Mutating a minibinder against a Nonomuraea histidine kinase

The target was a signal transduction histidine kinase from Nonomuraea, possibly a single domain of the protein. Its binding site was a surface of β-strands and adjoining loops, which a helical minibinder of 65 residues met mainly through its second and third helices.

Target sequence: MRGGRSLAETLGEDLDEWSARTGITVETWALPDHDVPPRLADGIRRALREALANVERFSRPRVVSVAITVSPSGLRMTVADDGEGTGWELAGLRAVFAELGGRVSANHLPGQGTTLTGVVARAR

Starting binder sequence: PSILKRILLEKLDELERALEEKRSKLSKQDIGFVENIIEVGRGLKEGSNAAINIVESFIEFVKEA

A model of the two together, with the target as the first chain:
């Protein structure tokens, strides 16, 4: 009746579409290797969308690198770019991670780019 | 290789050493993710600050185990 795409396939498609639209190169280092509960999957997709919007709007990089892992230690999302821009707006990302019971931060190093790190510890 | 490529390779070596030191403290799934990160990074033709920062985040993750 219905074929489902894996979370990894869904996230990969989101990244490919974003890359094609923006012209920014995406290097995908890791995506979840198994499906997760729908609420977590939705949160991951929303968080990725918010992170990529910040990259596009504020960082203006040549390359963005993405790693998203889910394991017994929890969810870890890392989005790193090589852009010069600053001024990321984190409210949306903070809201998504708060709903998931986690936290998120971004660190910008002049000349090196911006790195977003979001974590949700398991059973929290 | 470029300076960014050399730095990336040095960070990948550091991650590999950290993984070996912390292997018994990590789940099999996390070990697999870190091994895959190392493989991806060593496969890149060029270095970038984006790549270096990804590897750095995993070094921090592994060392915290």
């Amino acid at each position: 009746m219905r074929g489902g795409r894996s979370l990894a396939e869904t996230l990969g498609e989101d990244l490919d579409e974003w890359s094609a639209r923006t012209g920014i190169t995406v290097e995908t280092w890791a995506l979840p290797d198994h499906d997760v509960p729908p609420r977590l999957a939705d949160g991951i997709r929303r968080a990725l969308r918010e992170a990529l919007a910040n990259v596009e709007r504020f960082s203006r990089p040549r390359v963005v690198s993405v790693a998203i892992t889910v394991s017994p230690s929890g969810l870890r999302m890392t989005v790193a770019d090589d852009g010069e821009g600053t001024g990321w707006e984190l409210a949306g990302l903070r809201a998504v991670f708060a709903e998931l019971g986690g936290r998120v931060s971004a660190n910008h190093l002049p000349g090196q780019g911006t790195t977003l790190t979001g974590v949700v510890a398991r059973a929290r | 290789p470029s300076i960014l490529k050399r730095i990336l390779l040095e960070k990948l070596d550091e991650l590999e050493r950290a993984l070996e030191e912390k292997r018994s403290k990590l789940s099999k799934q996390d070990i697999g993710f870190v091994e895959n990160i190392i493989e991806v990074g060593r496969g890149l033709k060029e270095g970038s600050n984006a790549a270096i920062n990804i590897v750095e985040s995993f070094i921090e993750f592994v060392k915290e185990a």

Every structure and binding outcome described here was predicted by computation, not measured. Each round mutated the best design so far, called the reference, and was compared with it.

Round 1 introduced F33Y in the binder's second helix, where the phenylalanine lay against target D33 and T69. Predicted binding was improved, and the variant became the reference. The tyrosine kept those contacts, reached target P32 and V70, and hydrogen-bonded to the backbone of target D33 and V70 as well as the D33 side chain. The added hydroxyl probably paired with polar groups that a bare ring could not satisfy.

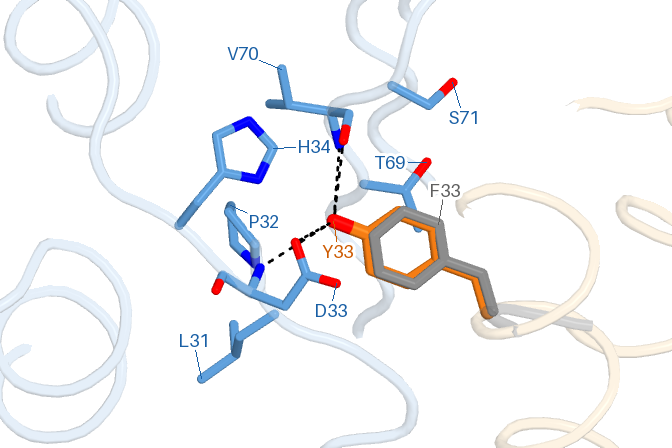
F33Y near target P32, D33, T69 and V70, with the old side chain gray, the new one orange and target residues blue. In every panel, a dashed line is a polar contact in that particular model; the text follows the consensus of the predictions, so the two can differ.

Round 2 combined L8M+Y33F+V55Y. Binder Y33 held the new hydrogen bonds, while L8 in the first helix grazed target W29 and V55 in the third rested against it. The variant ranked far lower. F33 retained only target T69, M8 made no lasting contact, and Y55 still touched W29. Losing the hydroxyl likely contributed, although the other mutations may have added to the cost.

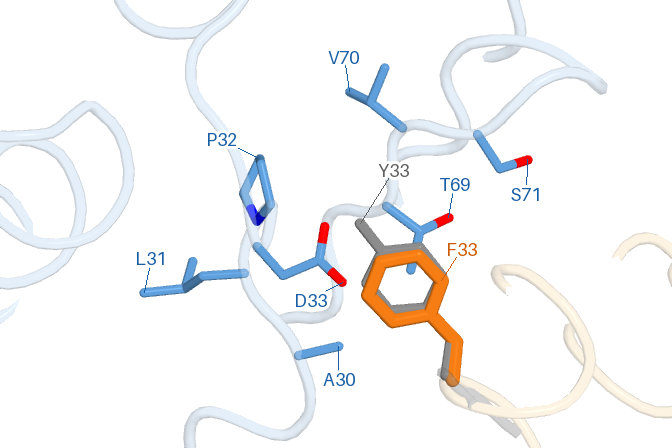
Y33F with target P32, D33, T69 and V70.

Round 3 tested S27D, in a binder loop that touched target P72. Predicted binding was essentially unchanged, and the reference stayed. The aspartate kept that contact and added a hydrogen bond to the backbone of target S73, perhaps too exposed to water to be worth much.

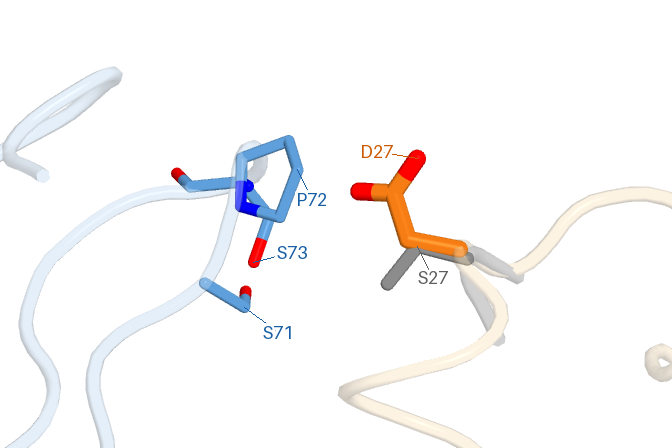
S27D beside target S71, P72 and S73.

In round 4, F58Y altered a third-helix ring lying over target A67 and T69. The two designs ranked about level, so the mutation was not kept. Y58 hydrogen-bonded to T69 and reached target R76, yet the substitution that had helped at binder position 33 brought no clear gain here. A new hydrogen bond may only repay the cost of taking its partners out of water.

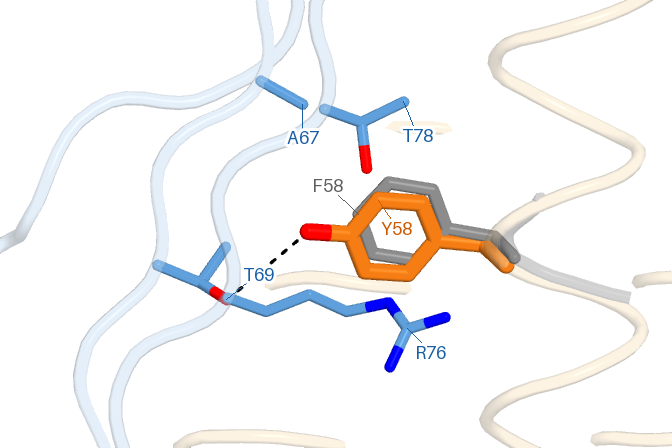
F58Y with target A67, T69, R76 and T78.

Round 5 made N53H in the third helix, where the asparagine hydrogen-bonded to the backbone of target Q112. The calculation had no real preference, and the reference stood. The histidine touched and hydrogen-bonded to target Q112 and T115, but binder N49 lost its bond to the backbone of target G111. Gain and loss may have canceled.

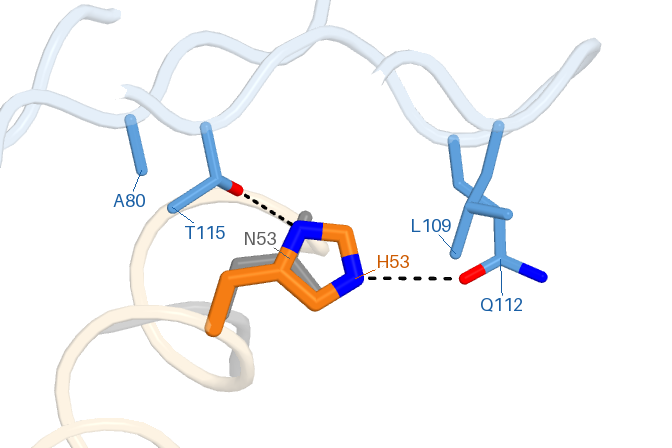
N53H near target Q112 and T115.

Round 6 brought together S27D+I37M+I54L. Binder S27 touched target P72, I37 in the second helix touched target W29, and I54 in the third lay among target W29, S65, V66, T78 and A80. This combination was superior by the score and became the reference, with Y33 retained. M37 reached target A30 as well as W29, L54 kept the isoleucine's partners except A80, and D27 stayed against P72. Binder F58 shifted from target T69 to R76, while binder N36 and N49 lost hydrogen bonds to the target backbone. Since S27D alone had been neutral, a better nonpolar fit at 37, 54 or both was the likelier cause.

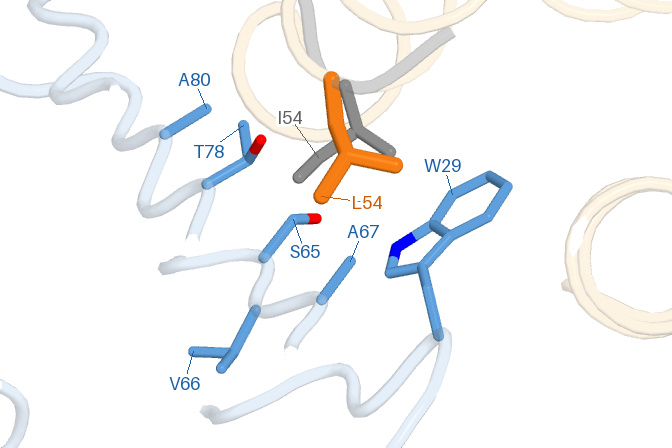
I54L among target W29, S65, V66, T78 and A80.

Round 7 applied D27S+Y33F+M37I, changing the binder residues that met target P72, the D33 to V70 patch, and W29 and A30, respectively. It was disfavored by the calculation. S27 had no stable partner, F33 touched target T69, V70 and S71 without hydrogen bonds, and I37 no longer reached A30. Of the adopted mutations only L54 remained, and it could not sustain the reference's standing by itself.

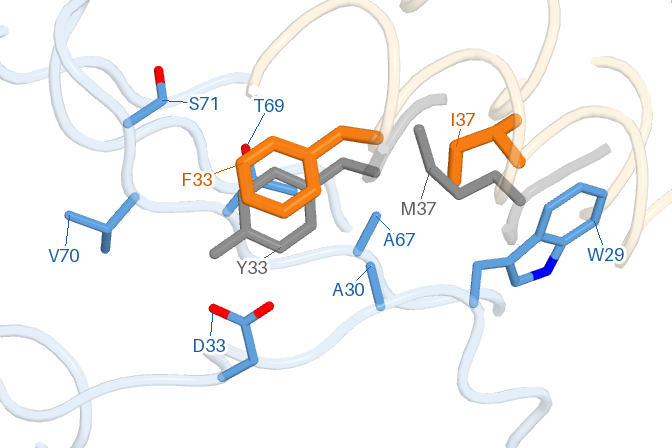
Y33F and M37I with target W29, A30, D33, T69 and V70.

Round 8 placed A50E in the third helix, where the alanine sat against target V63, V64 and D81. Predicted binding was sharply reduced. The glutamate touched target V63, A80 and D81, and its negative charge came close to target E27 and D82. Repulsion in this acidic neighborhood was the probable cause, possibly compounded by the larger side chain.

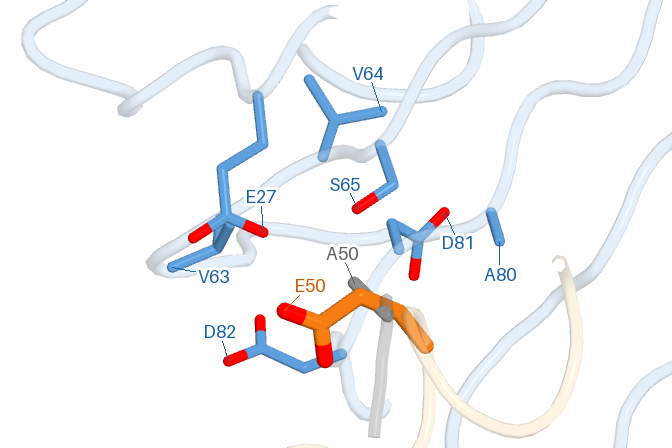
A50E among target E27, V63, D81 and D82.

Round 9 tried L44A+G47M+L54F. In the loop before the binder's third helix, L44 touched target E27 and W29 and G47 had no regular partner, while L54 lay on target W29, S65, V66 and T78. The result was markedly inferior by the score. Neither A44 nor M47 held the target, F54 exchanged V66 for A67, and binder Q29, Y33 and M37 also lost contacts. Uncovering part of W29, inserting a bulky ring or replacing a flexible glycine could each have disturbed the fit.

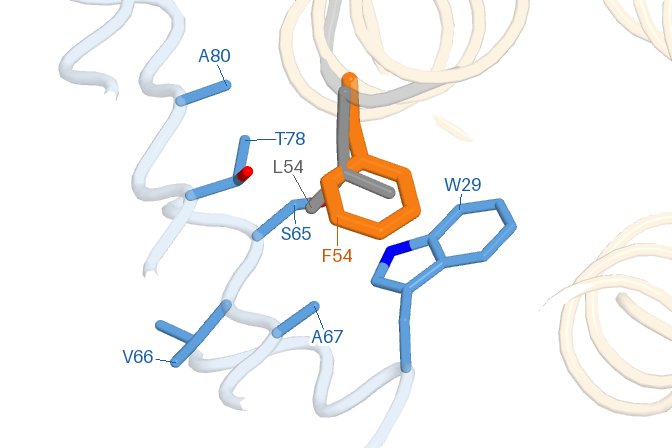
L54F with target W29, S65, V66, A67 and T78.

Round 10 examined D27E+G41E+F58M. Binder D27 touched target P72, G41 in the second helix only brushed target W29, and F58 covered target A67 and R76. The calculation strongly disfavored the variant and could not place it reliably on the target, so contacts offered no explanation. A charged side chain crowding W29 and the loss of the ring at 58 were both plausible causes.

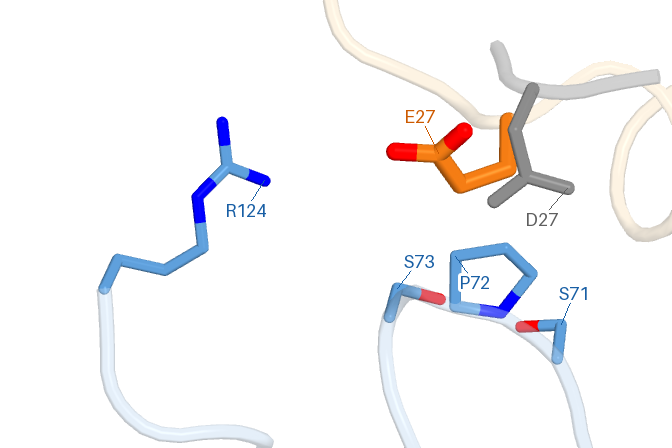
D27E near target S71, P72 and S73.

In round 11, Y33P+A50I+L54Y replaced the binder's hydrogen-bonding tyrosine, the alanine beside target V63 and the leucine beside target W29. This design ranked far below the reference, and no dependable binding arrangement emerged. Proline tends to disrupt a helix, and the larger residues at 50 and 54 may not have fitted against the strands, but these effects could not be separated.

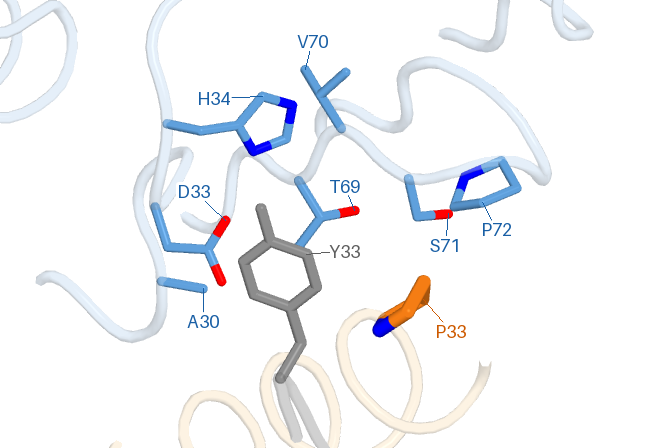
Y33P laid onto the earlier design's pose, near target D33, T69 and V70.

Round 12 used Y33R+N49Q+L54G, again changing the binder residues at target D33 and W29, along with N49, which touched target Q112 from the third helix. Predicted binding was greatly reduced, and the binder's placement was uncertain. Glycine would be expected to leave a cavity and weaken the helix, while arginine, though opposite in charge to target D33, might not reproduce the tyrosine's fit.

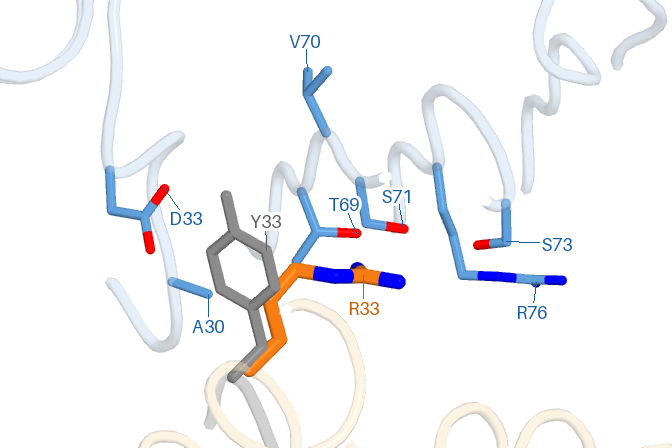
Y33R laid onto the earlier design's pose, near target D33, T69 and V70.

Round 13 made the single mutation D27I at the binder's loop contact with target P72. The ranking hardly moved, and D27 was retained. Isoleucine touched both target P72 and S73, suggesting that this site did not need a negative charge.

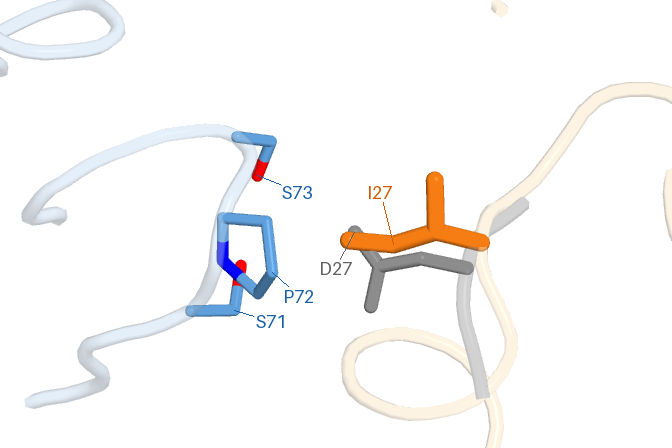
D27I beside target S71, P72 and S73.

Round 14 introduced M37F, where the methionine spanned target W29 and A30. The variant was inferior by the score. Phenylalanine kept W29 but missed A30, and binder F58 lost target R76. The flexible methionine probably followed this surface better than a rigid ring could.

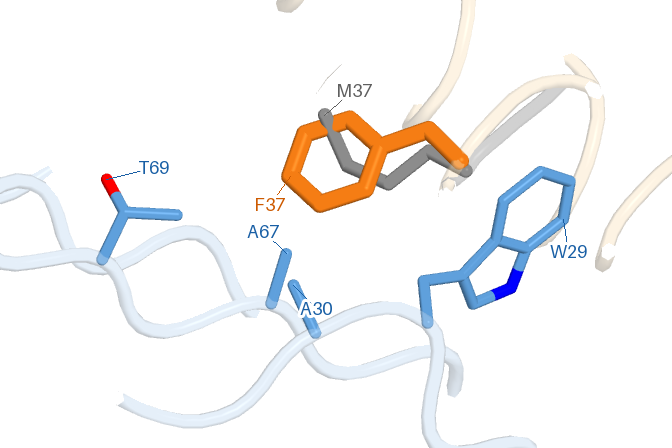
M37F with target W29, A30, A67 and T69.

In round 15, D27A shortened the binder side chain next to target P72. Predicted binding stayed about the same, as did the reference. Alanine still touched the proline, so a small side chain apparently sufficed.

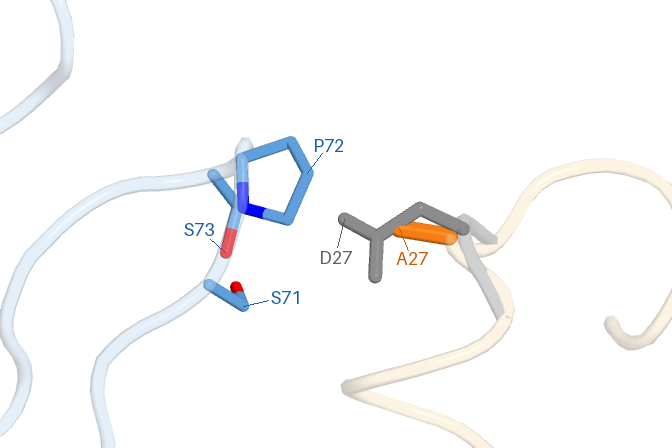
D27A beside target S71, P72 and S73.

Round 16 combined M37F+V40F+A51N, all at binder positions bordering target W29, with M37 also reaching target A30. The design ranked lower. F37 again missed A30, F40 spread across target E27, T28 and W29, and N51 hydrogen-bonded to target E27 while still touching W29. M37F alone had already been unfavorable, and the added contacts did not rescue it.

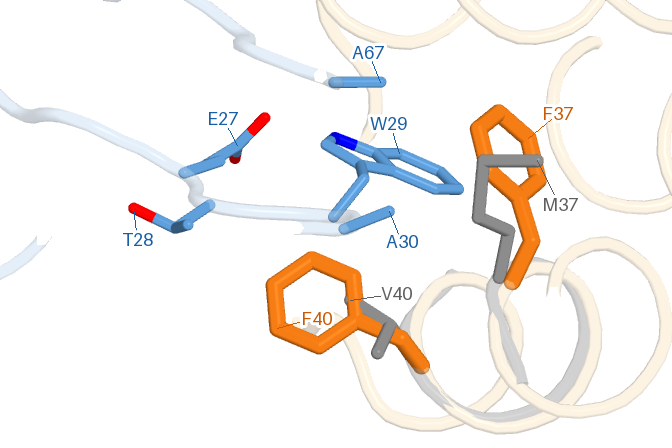
M37F and V40F with target E27, T28, W29 and A30.

Round 17 tested D27E+N49T+S57E. Binder D27 touched target P72, N49 touched target Q112, and S57 in the third helix skimmed target R76, T78 and T117. The variant was neither favored nor disfavored and was not adopted. The new glutamate at 27 kept P72, T49 added a hydrogen bond to the Q112 backbone, and E57 lay against target T78 and T115 and hydrogen-bonded to T117. Extra polar contacts again gave no net benefit. The tolerance of D27E here also pointed toward G41E or F58M as the problem in round 10.

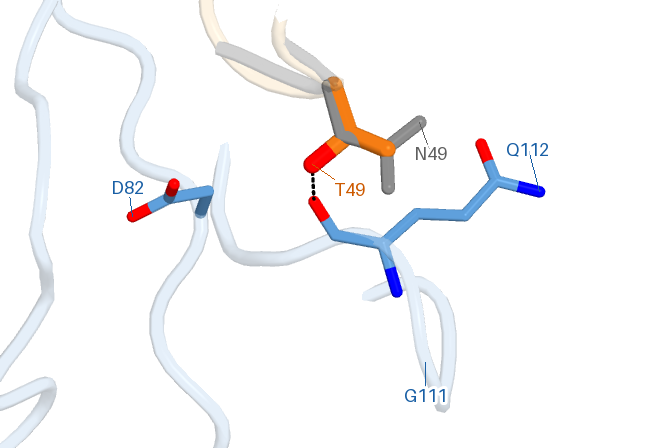
N49T near target D82, G111 and Q112.

Round 18 applied Y33Q+A50M+F58Y. Binder Y33 hydrogen-bonded to target D33 and V70, A50 met target V63, V64 and D81, and F58 met target A67 and R76. Predicted binding was reduced. Q33 kept the bond to the V70 backbone but lost those to D33, and M50 traded V64 for target A80 and D82. Y58 hydrogen-bonded to target T69 and the R76 backbone, and binder D27 gained bonds to target S71 and S73 as binder D30 lost its bond to S73. Because F58Y had been neutral in an earlier reference, suspicion fell mainly on positions 33 and 50.

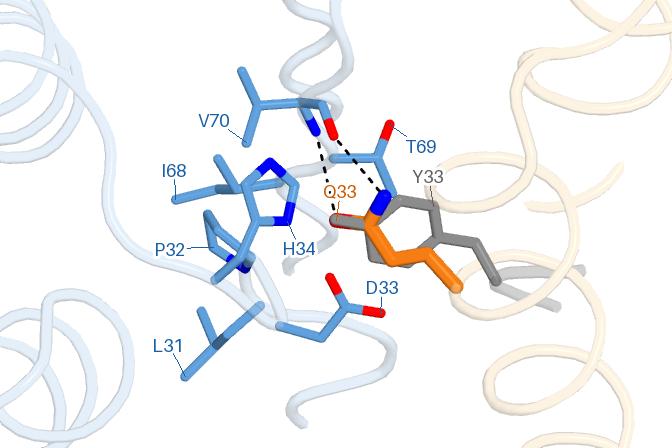
Y33Q with target P32, D33, T69 and V70.

The best design overall was that of round 6, carrying S27D+F33Y+I37M+I54L. It ranked far higher than the starting binder, and its interface was predicted with confidence.

Final binder sequence: PSILKRILLEKLDELERALEEKRSKLDKQDIGYVENMIEVGRGLKEGSNAAINLVESFIEFVKEA

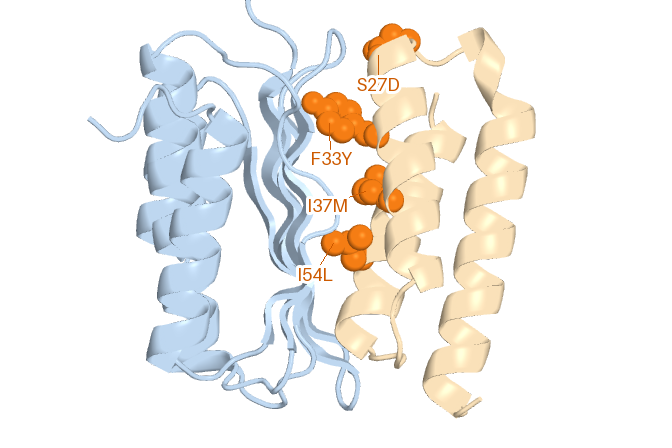
The final complex, with the target pale blue, the binder pale orange and side chains that differ from the start shown as orange spheres.

For this target, the predictions favored a tyrosine at binder position 33, with its ring against the target and hydrogen bonds to target D33 and V70. They also favored a nonpolar cluster around target W29, made of binder M37, V40, L44, A51, L54 and V55. Methionine outranked phenylalanine at 37, and leucine suited 54, although its own contribution was never isolated. Binder position 50 was best left small and uncharged, and either phenylalanine or tyrosine served at 58.

Around that core, binder Q29 and D30 engaged the target loop from S71 to S73, and binder F61 lay against target R76, though none of the three was varied. Binder position 27 accepted very different side chains, and extra hydrogen bonds from 27, 49, 53, 57 or 58 brought no clear predicted gain. The calculations argued most directly against an acid at 50, near target E27 and D82, and a phenylalanine at 37. On the evidence of combined mutations, they also discouraged replacing Y33, trimming L44, or putting glycine or an aromatic ring at 54.